Client: The target is a FlgN family protein from Desulfonatronospira: MKDGPACLDIALELGREELTHLQEANLDEAERLSLKRKDVMDRAFAAPPVQEKDEFLEKLDRLQNLQNRITASARELHATLSQELKKIRTENKRFTGYRKASTVTPMFNAKLHKKG

The starting nanobody, numbered sequentially along its chain, is: EVQLVESGGGLVQAGDSLRLSCTASGRILIAMDIAWFRQAPGKEREFVSVIRNLEDSTDYADSVRGRFSISADSAKNTVYLQMNSLKPEDTAVYYCAVEALRSDGGPYDPDAYDHWGQGTQVTVSS

This is the structural model for those sequences.
């Protein structure tokens, strides 16, 4: 069983990968990494108390900074996808409106709803 | 989407060794259970081995314990199955799999896994 500091190191690696996937709009993988990162964080706090508290707290601070970056990237992606959907609806109307259905599924919403 | 690619299968004689590789997309190996299963013709898919990365543990089916060894190289994002002293009974398609995000099953149950490779054939002749 990995100890608390090792779990925080793993959570940092998962968060960095999550951020990369958000930046590439790979939403399913970003969600997978986010859920696993939470599990690893829960294990870190359930582990026996650490002797090196300064190291543990420094890693937590890095994780907080990483979480802020992930949140910002997710908000930016959501705004970008929303604007692209508006653009697609406008272009569909320019093609005389005979086809109402968009050929592009809202990727962000569809992927967030595929598992309950 | 997680992608898993197995390699290293082939035709060998009884007593030979093979090493199977399973390469995954992303860095999921550092936090996930990764398992090998196998399916012989006309049989159900059966557990072979698992590496549990958060637990720092490995386990094996009784039929392969002492002959097979599972390991991981996180730098290459790859899990290996070293198969020694191969027997004709080891003939099967070997699959690697990664644990499901919300599985209630244990690591030995195929239903605990939601991403599977396409498999690699191992054939052991007498």
């Amino acid at each position: 069983m990995k100890d608390g500091p090792a779990c925080l190191d793993i959570a940092l690696e998962l968060g960095r990968e999550e951020l990369t996937h958000l930046q590439e709009a790979n939403l399913d993988e970003a969600e997978r990494l986010s859920l696993k990162r939470k599990d690893v964080m829960d294990r870190a706090f359930a582990a026996p108390p650490v002797q090196e508290k300064d190291e543990f707290l420094e890693k937590l601070d890095r994780l907080q900074n990483l979480q802020n970056r992930i949140t910002a990237s997710a908000r930016e992606l959501h705004a970008t996808l929303s604007q692209e959907l508006k653009k697609i609806r406008t272009e569909n109307k320019r093609f005389t409106g005979y086809r109402k259905a968009s050929t592009v599924t809202p990727m962000f919403n569809a992927k967030l709803h595929k598992k309950g | 989407e997680v992608q898993l690619v197995e390699s290293g299968g082939g035709l060998v004689q009884a007593g030979d060794s093979l090493r199977l590789s399973c390469t995954a997309s992303g860095r999921i190996l550092i936090a996930m259970d990764i398992a090998w299963f196998r399916q012989a013709p006309g049989k159900e898919r059966e557990f072979v081995s698992v590496i549990r990365n958060l637990e720092d543990s490995t386990d094996y089916a009784d039929s392969v314990r002492g002959r097979f060894s599972i390991s991981a190289d996180s730098a290459k994002n790859t899990v290996y199955l070293q198969m020694n002293s191969l027997k004709p009974e080891d003939t099967a398609v070997y699959y690697c799999a990664v644990e499901a995000l919300r599985s209630d099953g244990g690591p030995y149950d195929p239903d605990a896994y939601d991403h599977w490779g396409q498999g690699t054939q191992v054939t052991v002749s007498s």

Consultant: All structures and binding effects here are predictions from modelled interfaces, not measurements.

Client: What does the first step, I30V, E99Y and L101F, do?

Consultant: It brings a large predicted loss. In the starting binder, I30 in CDR1 rests against target I10 and E13. In CDR3, E99 forms a salt bridge with target K36, and L101 lies against target R32 and L35. Tyrosine cannot supply that negative charge, which may matter, but the variant has no reliable pose to inspect. The start remains the baseline.

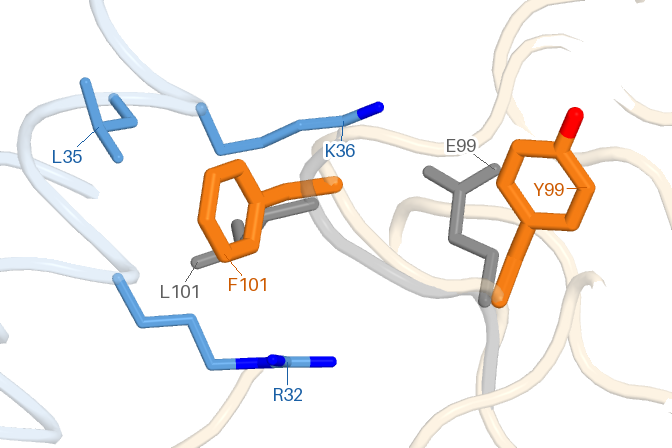
Binder L101F and E99Y overlaid on the earlier pose near target R32, L35 and K36, with old side chains gray, new ones orange and target residues blue. The close-ups each come from a single predicted structure, whose polar contacts are dashed; the text goes by what most predictions agree on, which may be fewer bonds.

Client: How about R27N, I30S, D56Y and V98W?

Consultant: The calculation strongly disfavors them. Binder R27 normally pairs with target E13, and D56 in CDR2 with target K2. Both charges disappear, while serine shrinks binder position 30 and tryptophan adds bulk near target R32. With the binder's placement uncertain, no single mutation can be blamed.

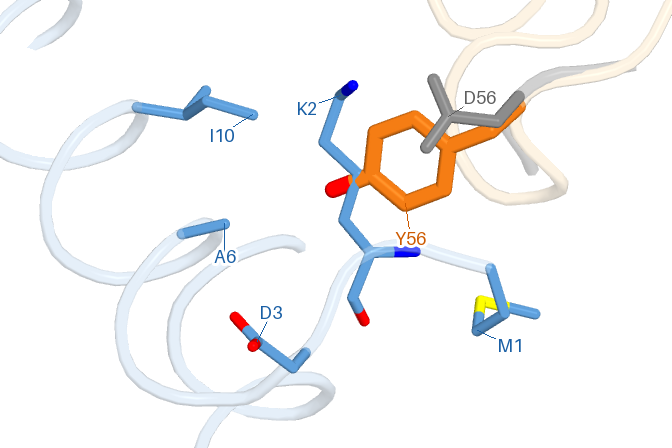
Binder D56Y overlaid on the earlier pose near target M1, K2 and D3.

Client: And I30T, V98N, E99Q and H115W?

Consultant: The modelled interaction gets much weaker. Glutamine resembles binder E99 in shape but lacks its charge for target K36, and tryptophan replaces a histidine that hydrogen-bonds to target R32. Losing those polar contacts could contribute, though the new ones cannot be resolved.

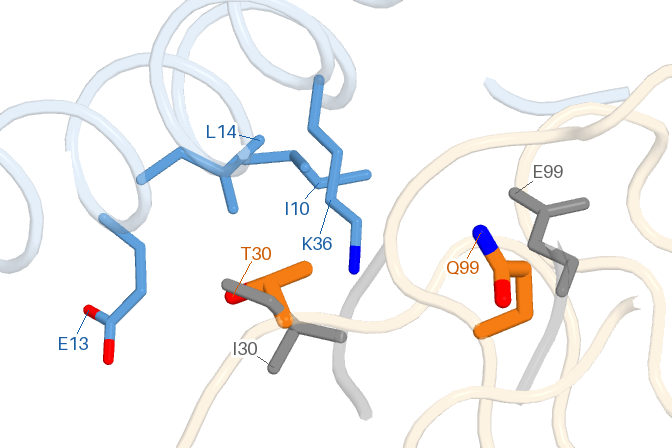
Binder I30T and E99Q with target I10, E13, L14 and K36.

Client: What happens with G26D, L54F and E99G?

Consultant: They are predicted to impair binding severely. Binder L54 nestles against target V40 and R43 while its backbone hydrogen-bonds to that of target K2. A rigid ring may fit poorly there, and glycine removes the charge facing target K36. Both are inferences, since no dependable arrangement emerges.

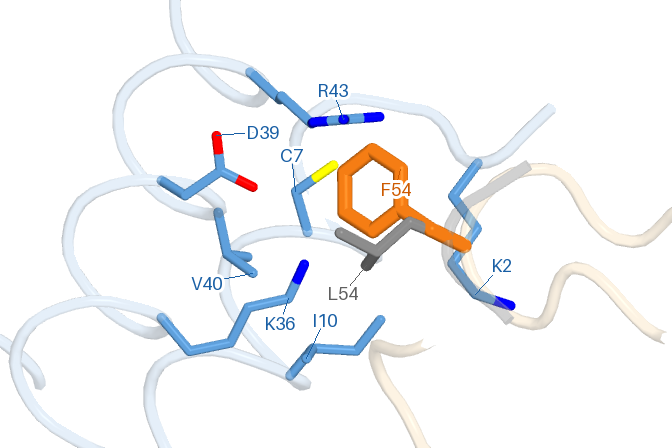
Binder L54F among target K2, I10, V40 and R43.

Client: What about I28P with P107V?

Consultant: That is a large predicted loss, with no settled pose. In the baseline, binder I28 only grazes target E29, and P107 in CDR3 has no lasting contact. Moving prolines can alter loop shape, but the contacts do not explain this result.

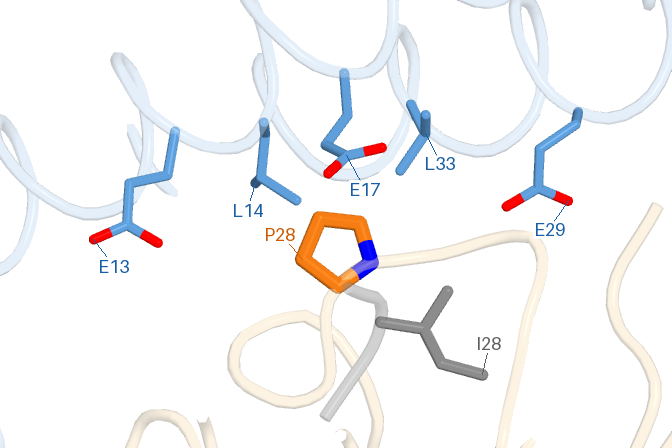
Binder I28P overlaid on the earlier pose near target E13, L14, E17 and E29.

Client: And I28P with N53G?

Consultant: On this baseline, the pair is heavily disfavored by the calculation. Binder N53 in CDR2 only brushes target K2, so neither mutation removes a substantial contact. The variant cannot be placed reliably, and the cause is unclear.

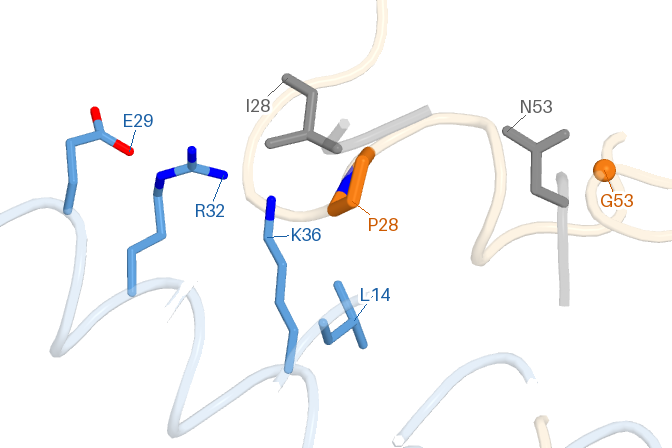
Binder I28P and N53G with target L14, E29, R32 and K36.

Client: How do I30E, A31M and L54I fare?

Consultant: They are predicted to destabilize the complex greatly. Binder A31 sits against target L14 and K36, where methionine may be too long. Glutamate at binder position 30 would bring charge beside the target's hydrophobic I10 and acidic E13. Crowding and repulsion are plausible, but the new geometry is uncertain.

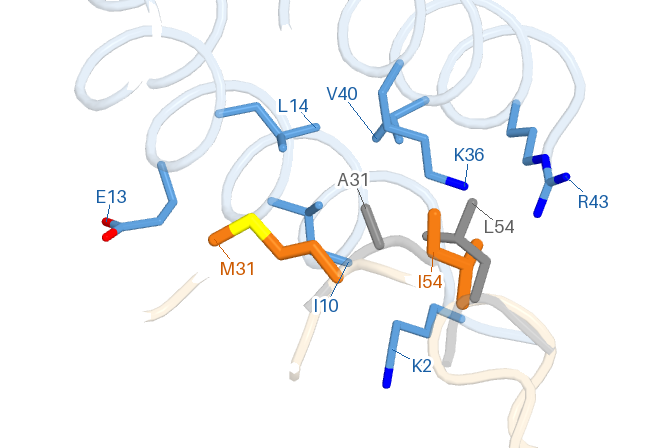
Binder L54I and A31M with target L14, K36, V40 and R43.

Client: What do I30T, L54M and E55M give?

Consultant: A predicted loss, though a less severe one. Binder E55 forms a salt bridge with target R43, which methionine cannot keep, and threonine offers target I10 less hydrophobic surface. Either could contribute, and there is no trustworthy pose to distinguish them.

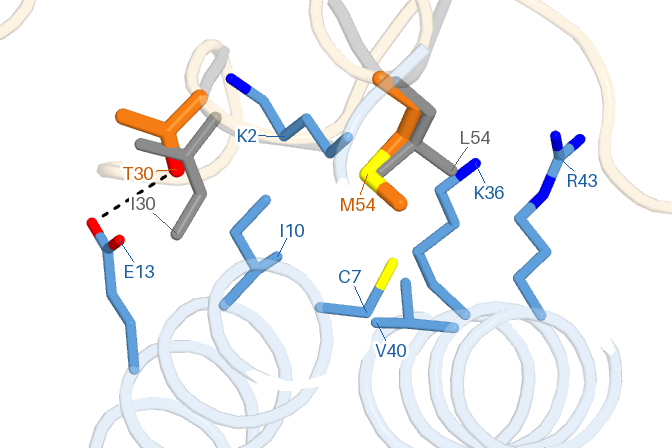
Binder L54M and I30T with target I10, E13, V40 and R43.

Client: What about E99Y with L101Y?

Consultant: The modelled interaction weakens sharply, leaving no clear pose. Aromatic rings replace the acid and leucine that meet target R32, L35 and K36. Every variant replacing binder E99 fares badly, suggesting that this basic patch prefers an acid, although E99 never changes alone. The baseline is still the start.

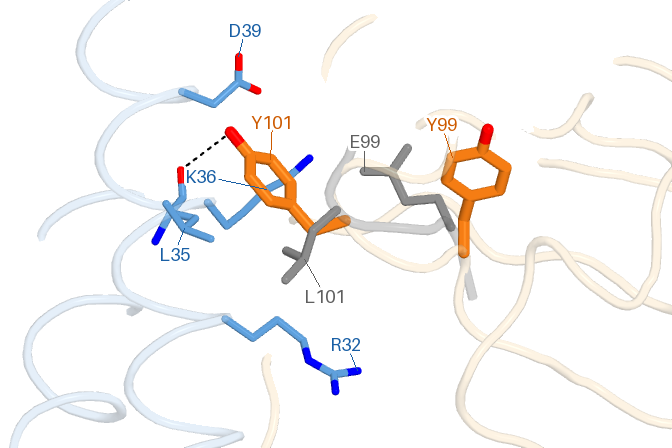
Binder L101Y and E99Y with target R32, L35, K36 and D39.

Client: What follows from M32Y and G105A?

Consultant: A predicted gain, and this becomes the baseline. Binder Y32 in CDR1 lies against target K36, as methionine does, and its flat ring may suit the lysine's hydrocarbon stem. Binder position 105 has no persistent contact before or after, though its effect is not isolated.

Elsewhere, binder I28 gains packing with target E13 and L14, and framework V2 with target E29. Binder R27 and I30 lose their contacts with target E13, and binder E99 its backbone hydrogen bond with target R32. The benefit may come from this wider resettling.

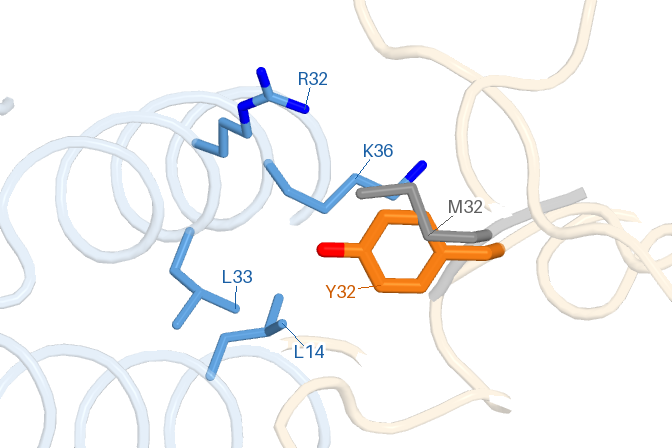
Binder M32Y with target L14, R32, L33 and K36.

Client: From there, what do I28K and Y32L do?

Consultant: They are predicted to impair binding, so neither is kept. Binder K28 gains salt bridges with target E13 and E17 but gives up contact with target L14. Binder L32 still touches target K36, yet binder A31 loses its packing against target L14 and K36, and binder V2 leaves target E29. The added charge pairs apparently do not make up for the lost packing.

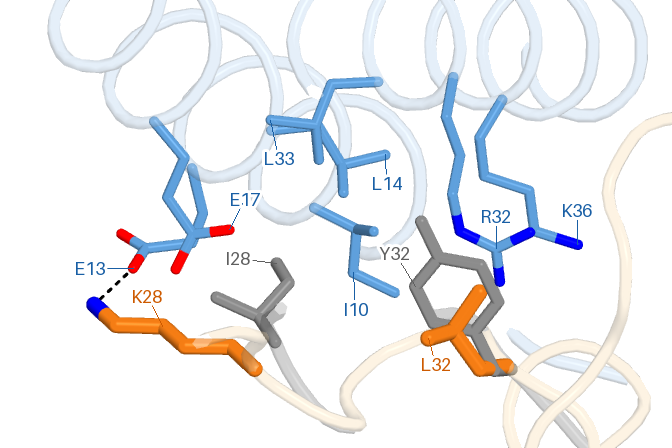
Binder I28K and Y32L with target E13, L14, E17 and K36.

Client: And D104G with P107V?

Consultant: Predicted binding is essentially unchanged, and the baseline stays. Neither CDR3 position holds a contact with the target before or after, which fits the neutral result.

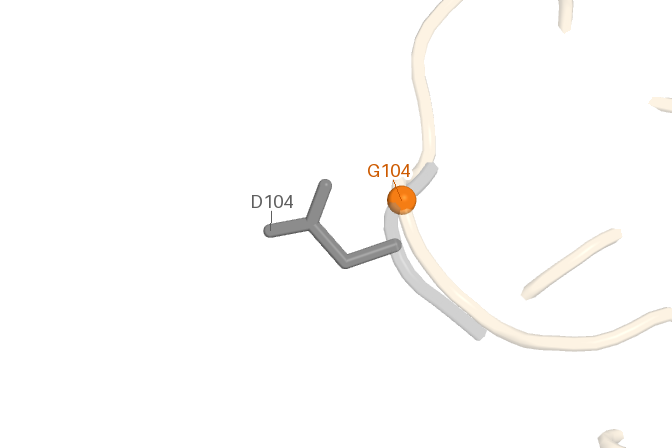
Binder D104G, with no target residue close enough to draw.

Client: How about G26N and Y32Q?

Consultant: The calculation strongly disfavors them, and they are dropped. Binder G26 makes a backbone hydrogen bond with target H21, which asparagine might disturb by restricting the loop. Glutamine removes the ring lying against target K36. Without a credible pose, their effects cannot be separated.

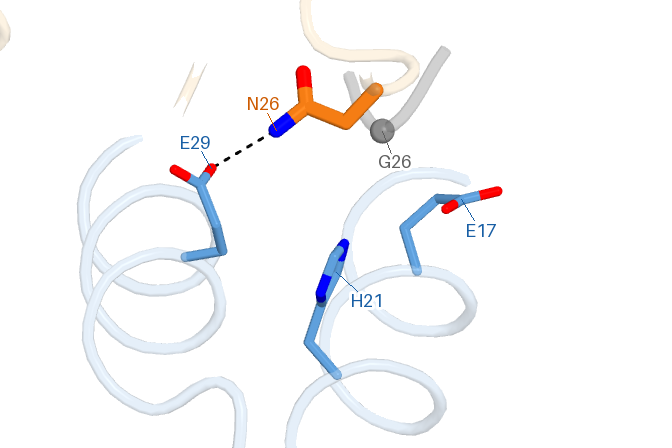
Binder G26N with target E17, H21 and E29.

Client: What do I28P and N53G do on the current baseline?

Consultant: Here they are predicted to improve binding, and both are carried forward. Binder P28 keeps isoleucine's contacts with target E13, L14 and E17, while G53 still only skims target K2. New packing joins binder R27 to target E29, binder Y32 to target L14, and binder L54 to target I10, although binder A31 loses packing with target K36.

This same pair gives a large predicted loss in step six. The backgrounds differ only by M32Y and G105A, so perhaps those mutations seat CDR1 in a way that accommodates proline.

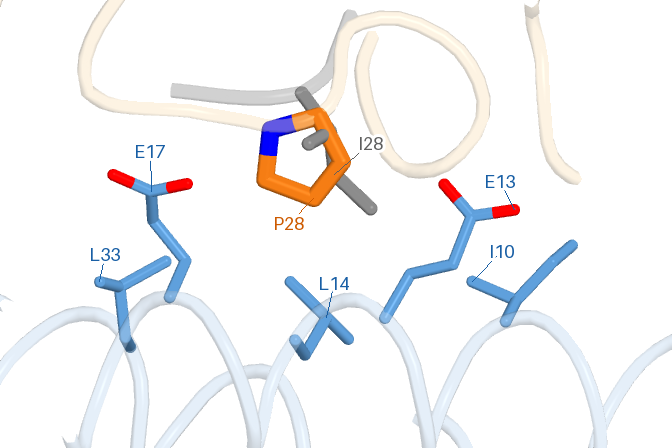
Binder I28P with target E13, L14 and E17.

Client: What about Y32W, I34V and H115R?

Consultant: The modelled interaction gets stronger, making this the baseline. Binder H115 in CDR3 hardly reaches target E29, whereas the longer, positive arginine forms salt bridges with target D28 and E29. It also lies against target R32 despite their like charges, and binder D114 pairs with that same residue.

Binder W32 keeps target K36 but loses L14, and binder position 34 stays out of steady contact. Other losses include binder A31's backbone hydrogen bond with target K36 and binder R27's packing with target E29. The new salt bridges may outweigh these, but arginine's contribution is not isolated.

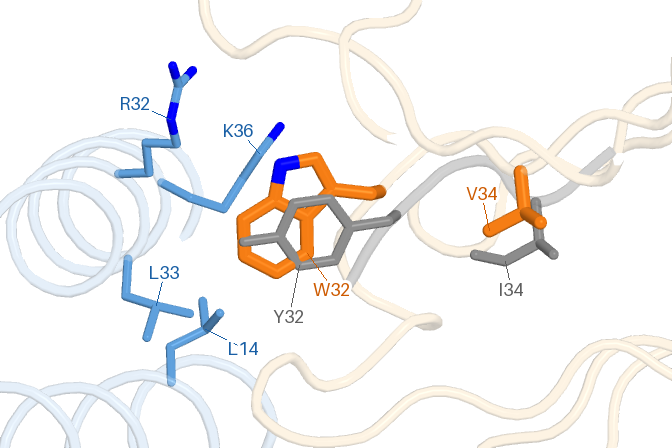
Binder Y32W and I34V with target L14, R32, L33 and K36.

Client: And W32Y, V34I, D104G and P107V?

Consultant: Together they are predicted to stabilize the complex, and they are kept. The restored binder Y32 touches target L14 as well as K36, and binder A31 recovers its backbone hydrogen bond. Binder R102 gains a salt bridge with target D39, while binder D114 loses its own with target R32.

Binder positions 34, 104 and 107 make no sustained contact either way. Since D104G and P107V are neutral in step twelve, tyrosine's fit is a plausible explanation, though an indirect effect through CDR3 remains possible.

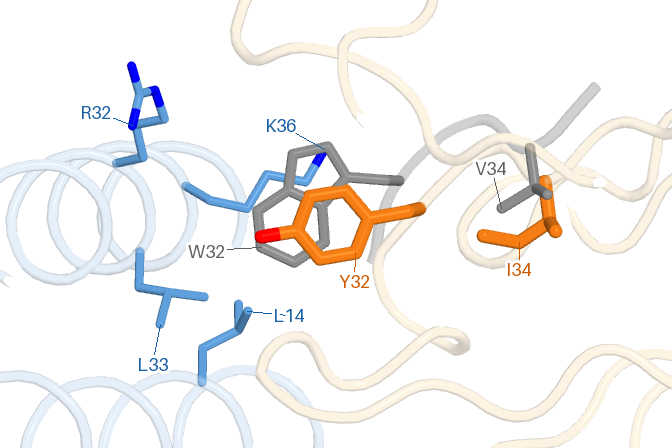
Binder W32Y and V34I with target L14, R32, L33 and K36.

Client: Which design is best overall?

Consultant: The one from that step, carrying I28P, M32Y, N53G, D104G, G105A, P107V and H115R. It shows a large predicted gain over the start, with a confidently modelled interface. Its sequence is: EVQLVESGGGLVQAGDSLRLSCTASGRPLIAYDIAWFRQAPGKEREFVSVIRGLEDSTDYADSVRGRFSISADSAKNTVYLQMNSLKPEDTAVYYCAVEALRSGAGVYDPDAYDRWGQGTQVTVSS

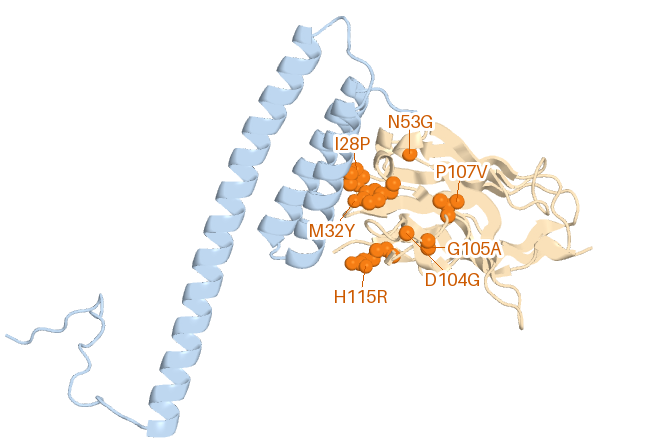
The whole final complex, with the target pale blue, the binder pale orange and side chains that differ from the start as orange spheres.

Client: So what does this target want from a binder?

Consultant: The predictions favor close CDR1 packing around target L14, supplied by binder P28, a small A31 and Y32, whose ring also meets target K36. Proline is favored only with M32Y and G105A already present. Aliphatic side chains appear to suit the neighboring surfaces: binder I30 against target I10, binder L54 against target I10, V40 and R43, and binder L101 against target R32, L35 and K36.

Around that packing, they favor complementary charges. The binder's acidic E55, D56 and E99 meet target R43, K2 and K36, respectively. Its R27 and R115 meet target E29, and its R102 meets target D39. Backbone hydrogen bonds tie CDR2 to target M1 and K2, and binder G26 to target H21.

The calculation disfavors variants that remove those acids, make binder position 30 smaller or polar, put rings at 54 or 101, or trade packing at target L14 for extra salt bridges. Because the mutations come in groups, each of these preferences is an inference that may depend on the surrounding sequence.